# Side-chain swaps in a minibinder against a cold shock domain protein

The surface this binder covers has two parts: a sheet of strands with exposed aromatic rings and charged side chains, and a helical face where hydrophobic residues lie among acids and bases. Both belong to a cold shock domain-containing protein from Actinomycetes. The binder is a 69-residue minibinder with three helices.

Target sequence: METGKIIRFDPDKGYGFIRPDSGGDDLFVHTNDLSFEKAAARPGAQVRYRAEEGERGAKASSVHLVDHGTGPAEHVVTGAGGEVLGEVTYLTEITEVLLASSAGLTASQILDIRQALLLKARQHGWIAG

Starting binder: GEGSGVISEAEAWEEYYRERREAESDPMFRELYQALLDLVENNPNFAGMTAEDARDIIYPVWKRLRRRQ

In silico complex, binder last:
Amino acid sequence: METGKIIRFDPDKGYGFIRPDSGGDDLFVHTNDLSFEKAAARPGAQVRYRAEEGERGAKASSVHLVDHGTGPAEHVVTGAGGEVLGEVTYLTEITEVLLASSAGLTASQILDIRQALLLKARQHGWIAG
Amino acid sequence: GEGSGVISEAEAWEEYYRERREAESDPMFRELYQALLDLVENNPNFAGMTAEDARDIIYPVWKRLRRRQ
Repeated sequence: METGKIIRFDPDKGYGFIRPDSGGDDLFVHTNDLSFEKAAARPGAQVRYRAEEGERGAKASSVHLVDHGTGPAEHVVTGAGGEVLGEVTYLTEITEVLLASSAGLTASQILDIRQALLLKARQHGWIAG
Repeated sequence: GEGSGVISEAEAWEEYYRERREAESDPMFRELYQALLDLVENNPNFAGMTAEDARDIIYPVWKRLRRRQ
């Protein structure tokens, strides 16, 4: 059994991809190989799995959540579809993504990155405020 | 539950590579990526970070943001 993070999951199409903690190519995962609700297969979710060879590359089977998802509701209070993000929500979401990065970013690196991305978002009007 | 709408492994990989190409051509992705590259290039706080590392950092950020459009 190996461990990794879900980097993509499309619940409507029933598939996703896992990035191994040990490195290497991403692995395909089918919703039928998840041992938990597919709604919990969010980007950043830590999982353990069995690596197998698939049709075009590596695939994961017997996928289980790793027990440390202590943040039940992150920051999903804004509406969906077509809205411009608030600055606070933007920073919160970026910070969560950076914390989940397999690159092992330090707090100093995360703060620098999110500031640079905030400046770009303001320049292009991706955020309100 | 019910099933249906599940795509094959081959289709999933095709979509995976398509999304990577889409990201590389997307102006939002390029701006975010370039901002990170500029930060890394002149900053010892990021010593050892490669362009591919930067891409891997930006891709999930971009994907999170584009779904709000």

Structures and outcomes alike are computed rather than measured, with each effect drawn from a comparison of predicted interfaces. Every round changes the parent sequence, meaning the best design so far, and is judged against it. In the text, residues belong to the binder unless called the target's.

## Round 1: Glu9Pro

Does Glu9Pro leave binding unchanged? Yes, predicted binding is about the same.

In helix 1, Glu9 rests against target Phe28, Gly54 and Glu55 and hydrogen-bonds to the backbone of target Glu55 and Arg56. Proline keeps only the phenylalanine contact. Removing a negative charge beside target Glu55 may offset the losses. The parent sequence stays.

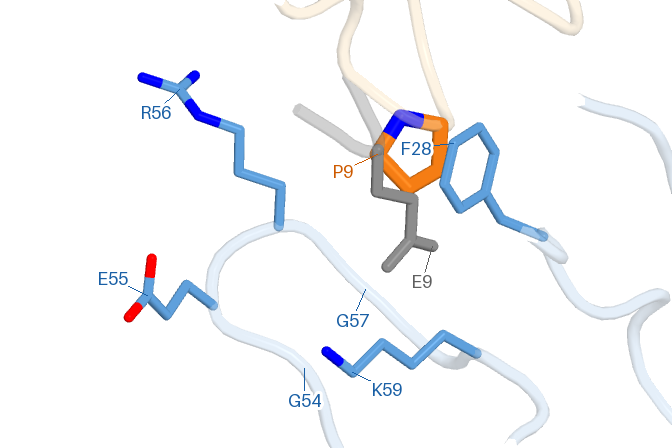
Glu9Pro near target Phe28, Glu55 and Arg56, with the old side chain gray, the new one orange and target residues blue. Only one of the repeated predictions is pictured each time, with dashes for its possible hydrogen bonds; a bond that most other predictions lack is treated as absent in the text.

## Round 2: Leu32Lys and Arg67Met

Do Leu32Lys and Arg67Met affect how the binder binds? They seem to: predicted binding weakens greatly, and both are dropped.

Leu32 in helix 2 sits against target Leu117 and Trp126, while Arg67 in helix 3 only grazes target Glu93. The variant cannot be placed reliably on the target. Putting a charge into a hydrophobic contact is a plausible cause, though neither swap is tested alone.

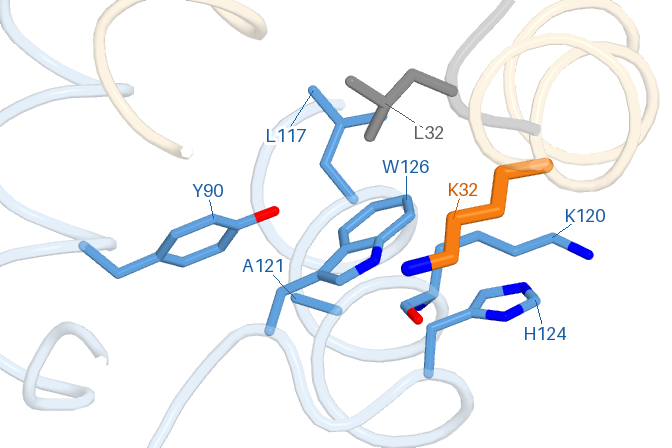
Leu32Lys, laid onto the parent's pose, near target Leu117, Lys120 and Trp126.

## Round 3: Met28Ile and Val61Trp

Do Met28Ile and Val61Trp make a better, worse or equivalent binder? A roughly equivalent one, as modelled.

At position 28 in helix 2, isoleucine meets target Trp126 as methionine does. In helix 3, Trp61 keeps valine's contact with target Val97 and also reaches target Tyr90, Glu93 and Ile94. However, Leu65 leaves that tyrosine and Glu31 loses its salt bridge to target Lys120, so gains and losses may cancel. Neither swap is kept.

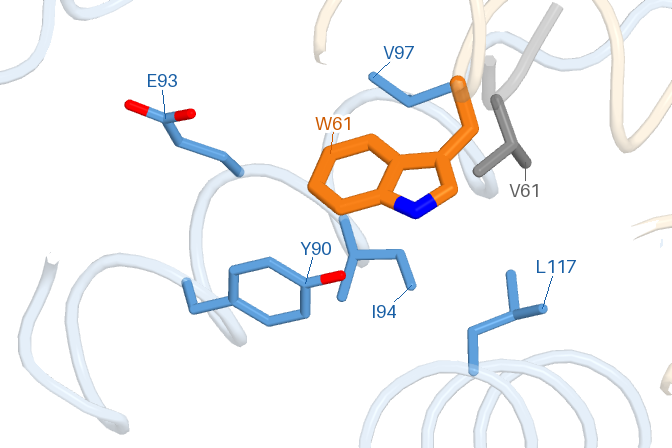
Val61Trp among target Tyr90, Glu93, Ile94 and Val97.

## Round 4: Glu9Arg

Would I regret ordering Glu9Arg? Not really: predicted binding holds steady, and the parent sequence stays.

Like proline, arginine retains the contact with target Phe28 and gives up the hydrogen bonds to the backbone of target Glu55 and Arg56. Three very different side chains fare alike here, suggesting that those bonds bring little net benefit.

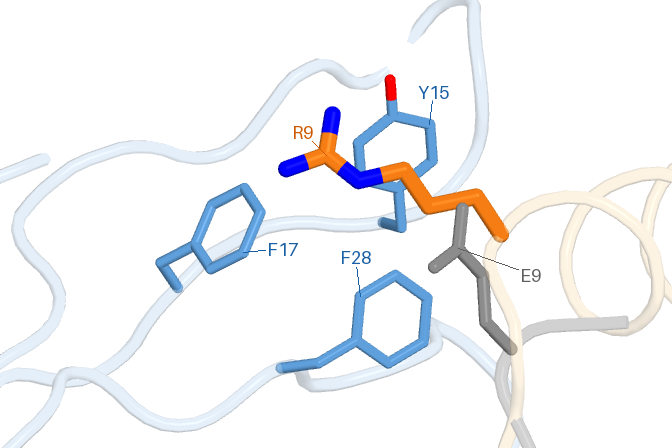
Glu9Arg near target Tyr15, Phe17 and Phe28, with the old binder laid onto the new pose.

## Round 5: Glu14Tyr and Glu31Gln

What do Glu14Tyr and Glu31Gln do to affinity? They are predicted to lower it sharply, so neither is kept.

Glu14 in helix 1 forms a salt bridge with target Arg56, and Glu31 in helix 2 forms one with target Lys120. Both replacements are neutral, and no dependable binding arrangement emerges. Losing a charge pair on each part of the surface could explain this, but the swaps' shares are unknown.

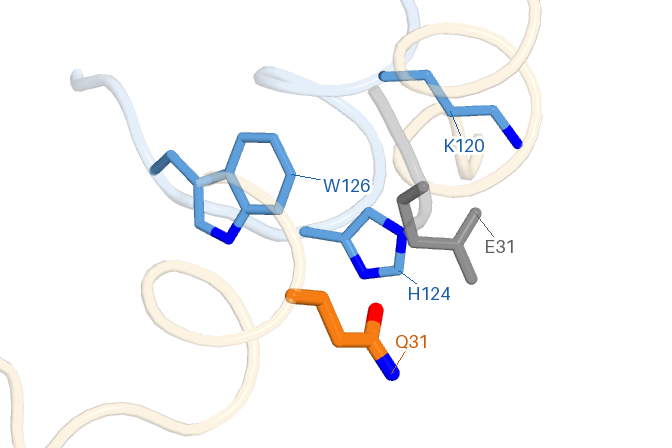
Glu31Gln, laid onto the parent's pose, beside target Lys120, His124 and Trp126.

## Round 6: Glu15Phe and Asp56Gln

How does a binder with Glu15Phe and Asp56Gln compare with the parent sequence? It probably matches it in predicted binding.

Glu15 in helix 1 hydrogen-bonds to target Tyr15, whereas phenylalanine leans on target Lys13. In helix 3, Asp56 pairs with target Arg19, but glutamine finds no lasting partner. Both polar links appear dispensable in this combination. The parent sequence stays.

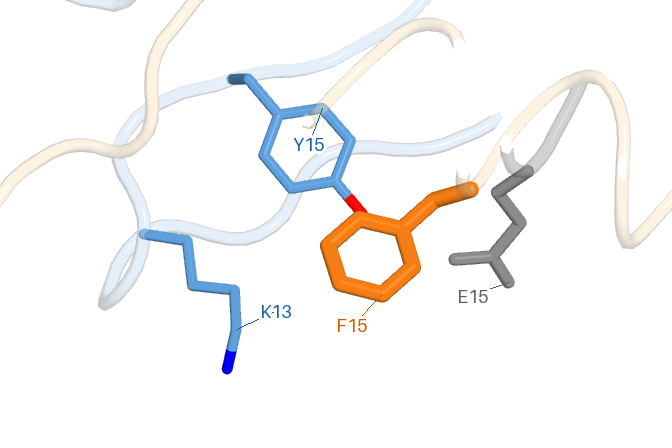
Glu15Phe beside target Lys13 and Tyr15.

## Round 7: Trp13Lys and Leu39Arg

Do Trp13Lys and Leu39Arg leave binding unchanged? Yes, computed binding is much the same, and neither is kept.

Trp13 in helix 1 covers target Phe17 and Phe28; lysine instead hydrogen-bonds to the backbone of target Arg56 and Ala58. In helix 2, Leu39 touches target Asp112 and Ile113, while arginine forms a salt bridge with that aspartate. New polar bonds may compensate for lost hydrophobic contact.

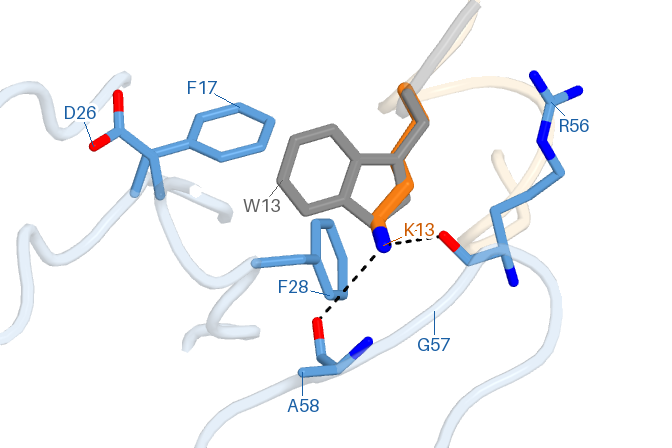
Trp13Lys near target Phe17, Phe28, Arg56 and Ala58.

## Round 8: Phe46Leu

Does Phe46Leu affect how the binder binds? It doesn't appear to in the prediction.

From the loop between helices 2 and 3, Phe46 lies against target Gln109, Asp112 and Ile113. Leucine keeps all but the aspartate, so a smaller hydrophobic side chain seems sufficient. The parent sequence stays.

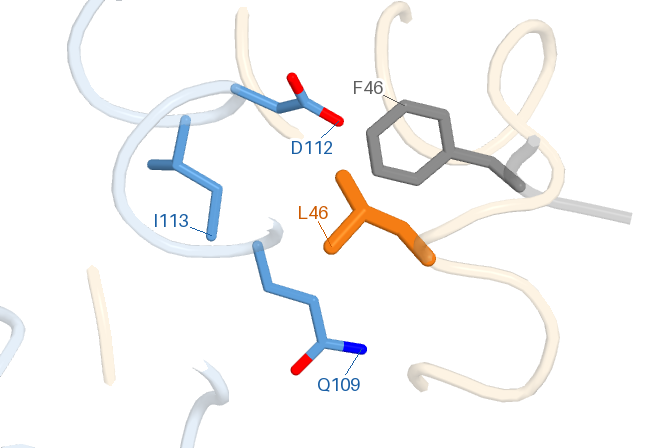
Phe46Leu beside target Gln109, Asp112 and Ile113.

## Round 9: Arg68Leu

Does Arg68Leu make a better, worse or equivalent binder? A better one, as modelled.

At the end of helix 3, Arg68 touches target Leu85 and forms a salt bridge with target Glu93. Leucine gives up the bridge and nestles against both residues. A compact nonpolar side chain may suit the target's leucine better, especially as Arg64 already pairs with that glutamate. Arg68Leu joins the parent sequence.

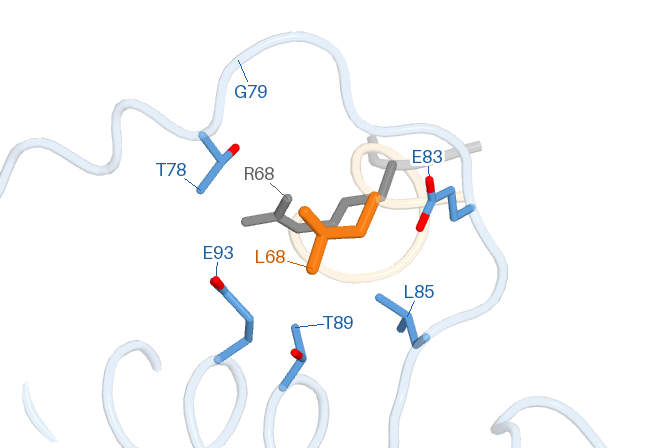
Arg68Leu near target Leu85, Thr89 and Glu93.

## Round 10: Glu2Pro and Leu65Gln

Would I regret ordering Glu2Pro with Leu65Gln? No, predicted binding improves, and both are carried forward.

Position 2, in the opening loop, has no stable target contact either way. Leu65 in helix 3 touches target Tyr90 and Ile94; glutamine stays against the tyrosine and adds a hydrogen bond to it. Nearby, Gln69 gains a bond to the backbone of target Trp126. These bonds could explain the gain, although a contribution from proline cannot be excluded.

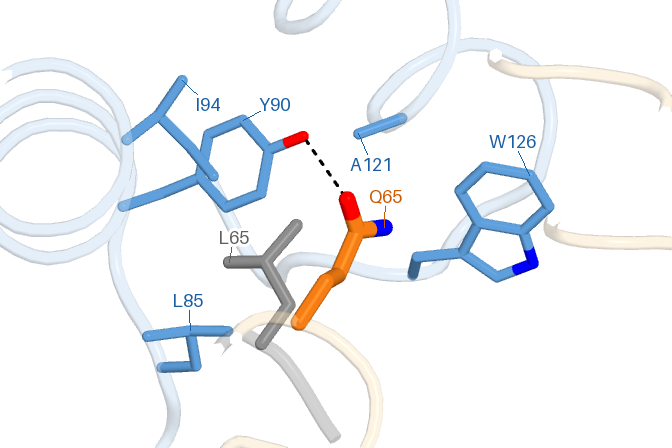
Leu65Gln near target Tyr90, Ile94 and Trp126.

## Round 11: Leu36Met

What does Leu36Met do to affinity? Nothing meaningful is predicted.

From helix 2, leucine and methionine both meet target Ile113. Their similar size and hydrophobic character probably make them interchangeable here. The parent sequence keeps leucine.

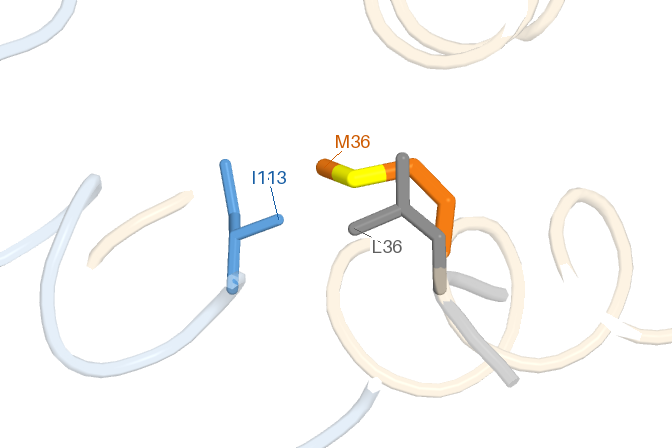
Leu36Met beside target Ile113.

## Round 12: Ala35Leu

How does Ala35Leu compare with the parent sequence? It is expected to underperform it, so alanine stays.

Ala35 in helix 2 fits against target Lys120. Leucine reaches target Ala116 and Leu117 instead, while Leu32 loses target Leu117 and Glu31 loses target Trp126. The extra bulk seems to displace its neighbors' contacts.

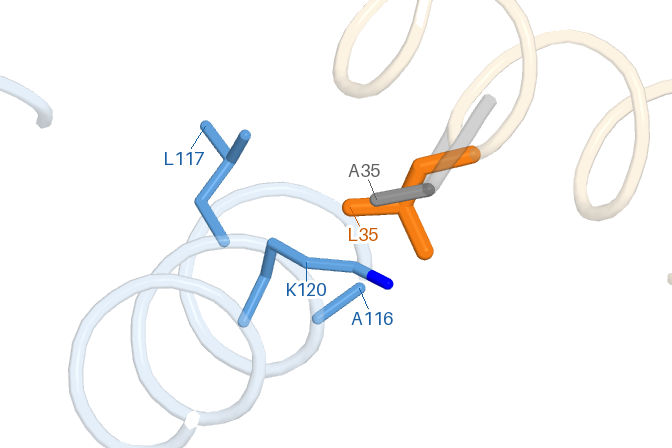
Ala35Leu near target Ala116, Leu117 and Lys120.

## Round 13: Met28Trp

Does Met28Trp leave binding unchanged? No, predicted binding goes down, and the swap is dropped.

Met28 touches target Trp126, and tryptophan spreads further onto target Lys120, Ala121 and His124. Meanwhile, Glu31 loses its packing against that lysine and its hydrogen bond to that histidine. Since isoleucine is tolerated in round 3, the likely problem is a large ring crowding Glu31.

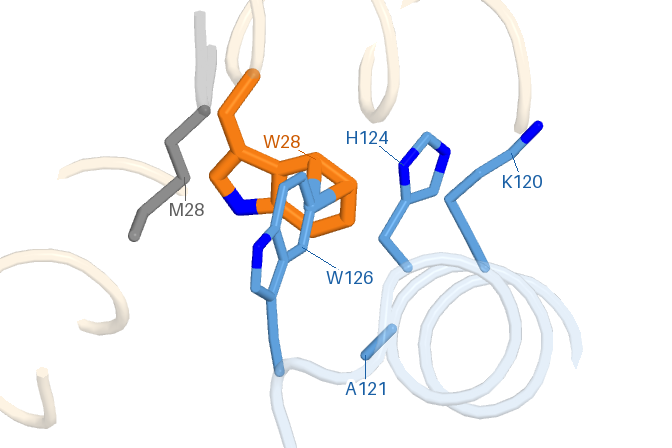
Met28Trp among target Lys120, Ala121, His124 and Trp126.

## Round 14: Tyr16Glu and Ile58Trp

Do Tyr16Glu and Ile58Trp affect how the binder binds? They seem to: modelled binding is far weaker, and neither is kept.

Tyr16 in helix 1 lies against target Arg8 and Phe17 and hydrogen-bonds to target Asp26. Glutamate holds none of these contacts and may be repelled by the aspartate. In helix 3, Trp58 touches target Leu117 as isoleucine does. The lost tyrosine is the more visible explanation, but tryptophan's bulk could also contribute.

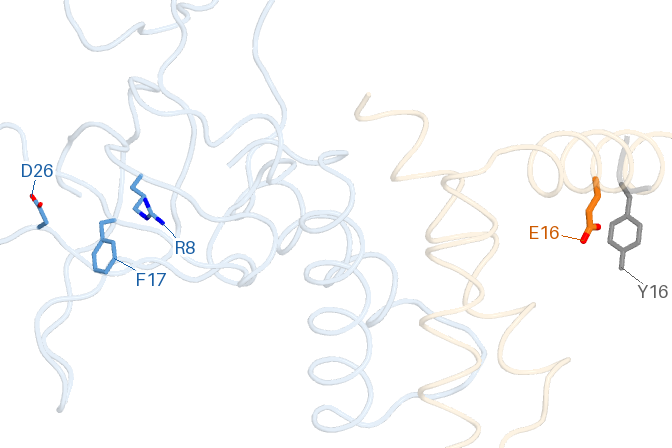
Tyr16Glu near target Arg8, Phe17 and Asp26.

## Round 15: Ile7Ser and Glu14Asp

Do Ile7Ser and Glu14Asp make a better, worse or equivalent binder? The prediction is about equivalent.

In the opening loop, Ile7 touches target Lys13 and Tyr15 and shares a backbone hydrogen bond with the lysine. Serine makes no persistent contact, while Asp14 preserves the salt bridge to target Arg56. The loop contacts appear optional, and a shorter acid seems adequate. The parent sequence stays.

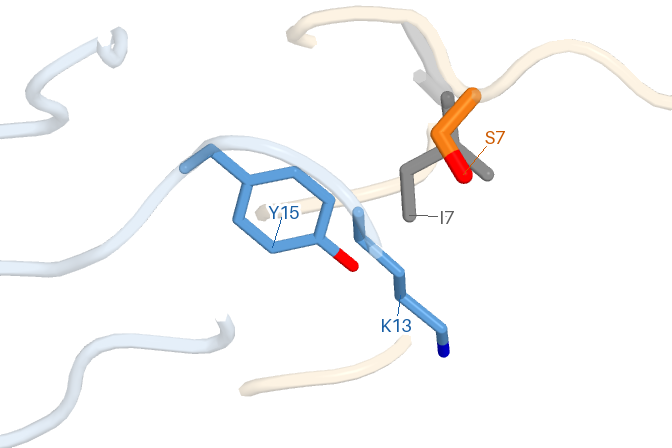
Ile7Ser beside target Lys13 and Tyr15.

## Round 16: Trp13Leu

Would I regret ordering Trp13Leu? Not really: expected binding is about the same.

Trp13 contacts target Phe17, Phe28 and Arg56. Leucine only brushes target Phe28, and the binder shifts position. The contacts do not explain why this costs so little, though round 7 also suggests the ring is replaceable. Tryptophan stays.

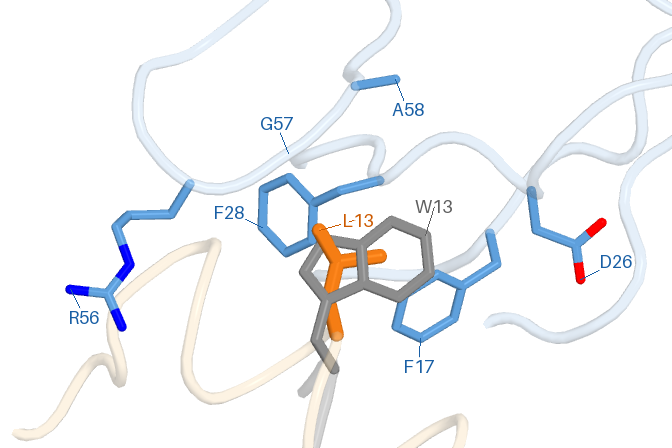
Trp13Leu near target Phe17, Phe28 and Arg56.

## Round 17: Ala10Glu and Glu15Asp

What do Ala10Glu and Glu15Asp do to affinity? Very little: predicted affinity holds steady, and neither is kept.

In helix 1, Ala10 rests on target Arg56, which glutamate only skims despite its opposite charge. Glu15 now pairs with target Lys13 and lies near target Asp10. Aspartate keeps the salt bridge and hydrogen-bonds to target Tyr15, so small gains and losses may balance.

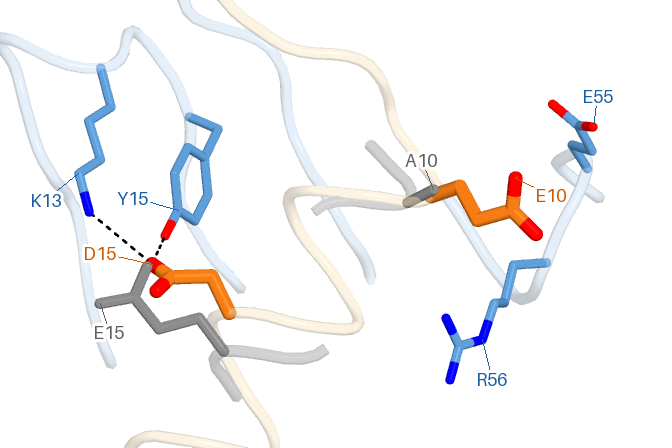
Glu15Asp and Ala10Glu near target Lys13, Tyr15, Glu55 and Arg56.

## Round 18: Pro60Ala

How does Pro60Ala compare with the parent sequence? It probably matches it in computed binding.

Pro60 in helix 3 sits on target Val97. Alanine scarcely reaches that residue, and Val61 loses it too. Alanine's preference for helices might repay the lost packing. Proline stays.

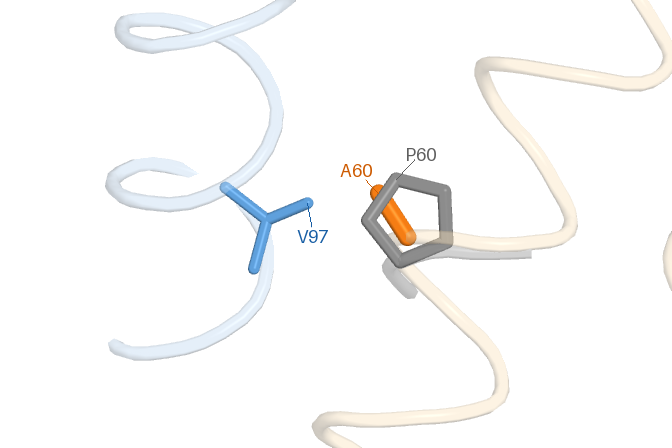
Pro60Ala beside target Val97.

## Round 19: Gly5Glu and Gln69Trp

Do Gly5Glu and Gln69Trp leave binding unchanged? No, predicted binding goes down, and both are dropped.

Gly5 in the opening loop grazes target Asp12 and Lys13, whereas glutamate has no settled contact. At the binder's other end, Trp69 keeps glutamine's packing and backbone bond with target Trp126 and adds target Leu85 and Ile127. However, Ile7 and Glu9 lose hydrogen bonds to the target's backbone. Replacing a flexible glycine may disturb the loop, but either swap could be responsible.

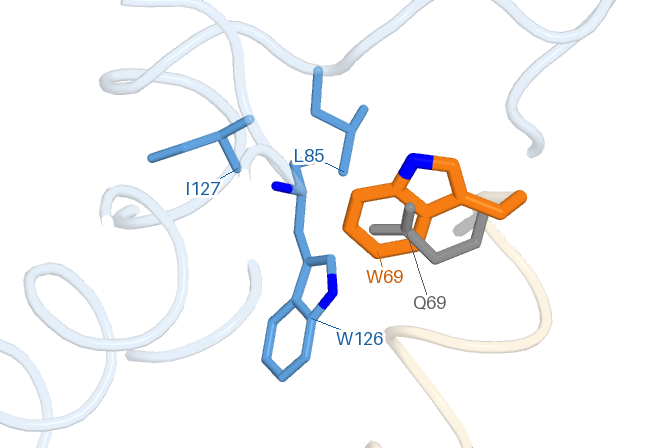
Gln69Trp near target Leu85, Trp126 and Ile127.

## The best design and what this target wants

The best design comes from round 10 and carries Glu2Pro, Leu65Gln and Arg68Leu. Its predicted binding is far better than the starting binder's.

Final binder: GPGSGVISEAEAWEEYYRERREAESDPMFRELYQALLDLVENNPNFAGMTAEDARDIIYPVWKRQRRLQ

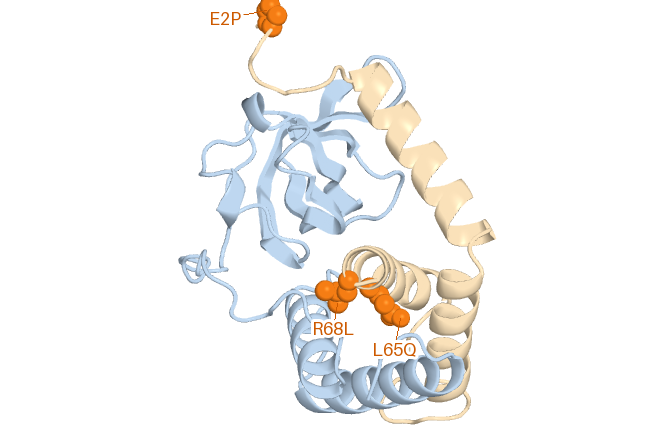
The whole final complex, with the target pale blue, the binder pale orange and the side chains that differ from the start as orange spheres.

At the end of helix 3, the predictions favor leucine at position 68 against target Leu85, the only gain traced to a single swap. They also favor glutamine at 65, hydrogen-bonded to target Tyr90, though it is tested only together with Pro2.

Along helix 2, they favor moderately sized hydrophobic residues at 28 and 32, facing target Trp126 and Leu117, and a small residue at 35. Over the strands, they favor keeping Tyr16, whose ring and hydroxyl suit target Phe17 and Asp26. Acids at 14 and 31 complement target Arg56 and Lys120. The evidence for positions 14, 16, 31 and 32 comes from paired swaps, so each one's importance is an inference.

Positions 7, 9, 13, 15, 36, 46 and 60 are among those that tolerate the alternatives tried. The predictions argue against added bulk at 28 or 35 and, less certainly, against a charge at 32, an acid at 16, or neutralizing 14 and 31 together. They favor side chains that fit the available space and leave their neighbors' contacts intact.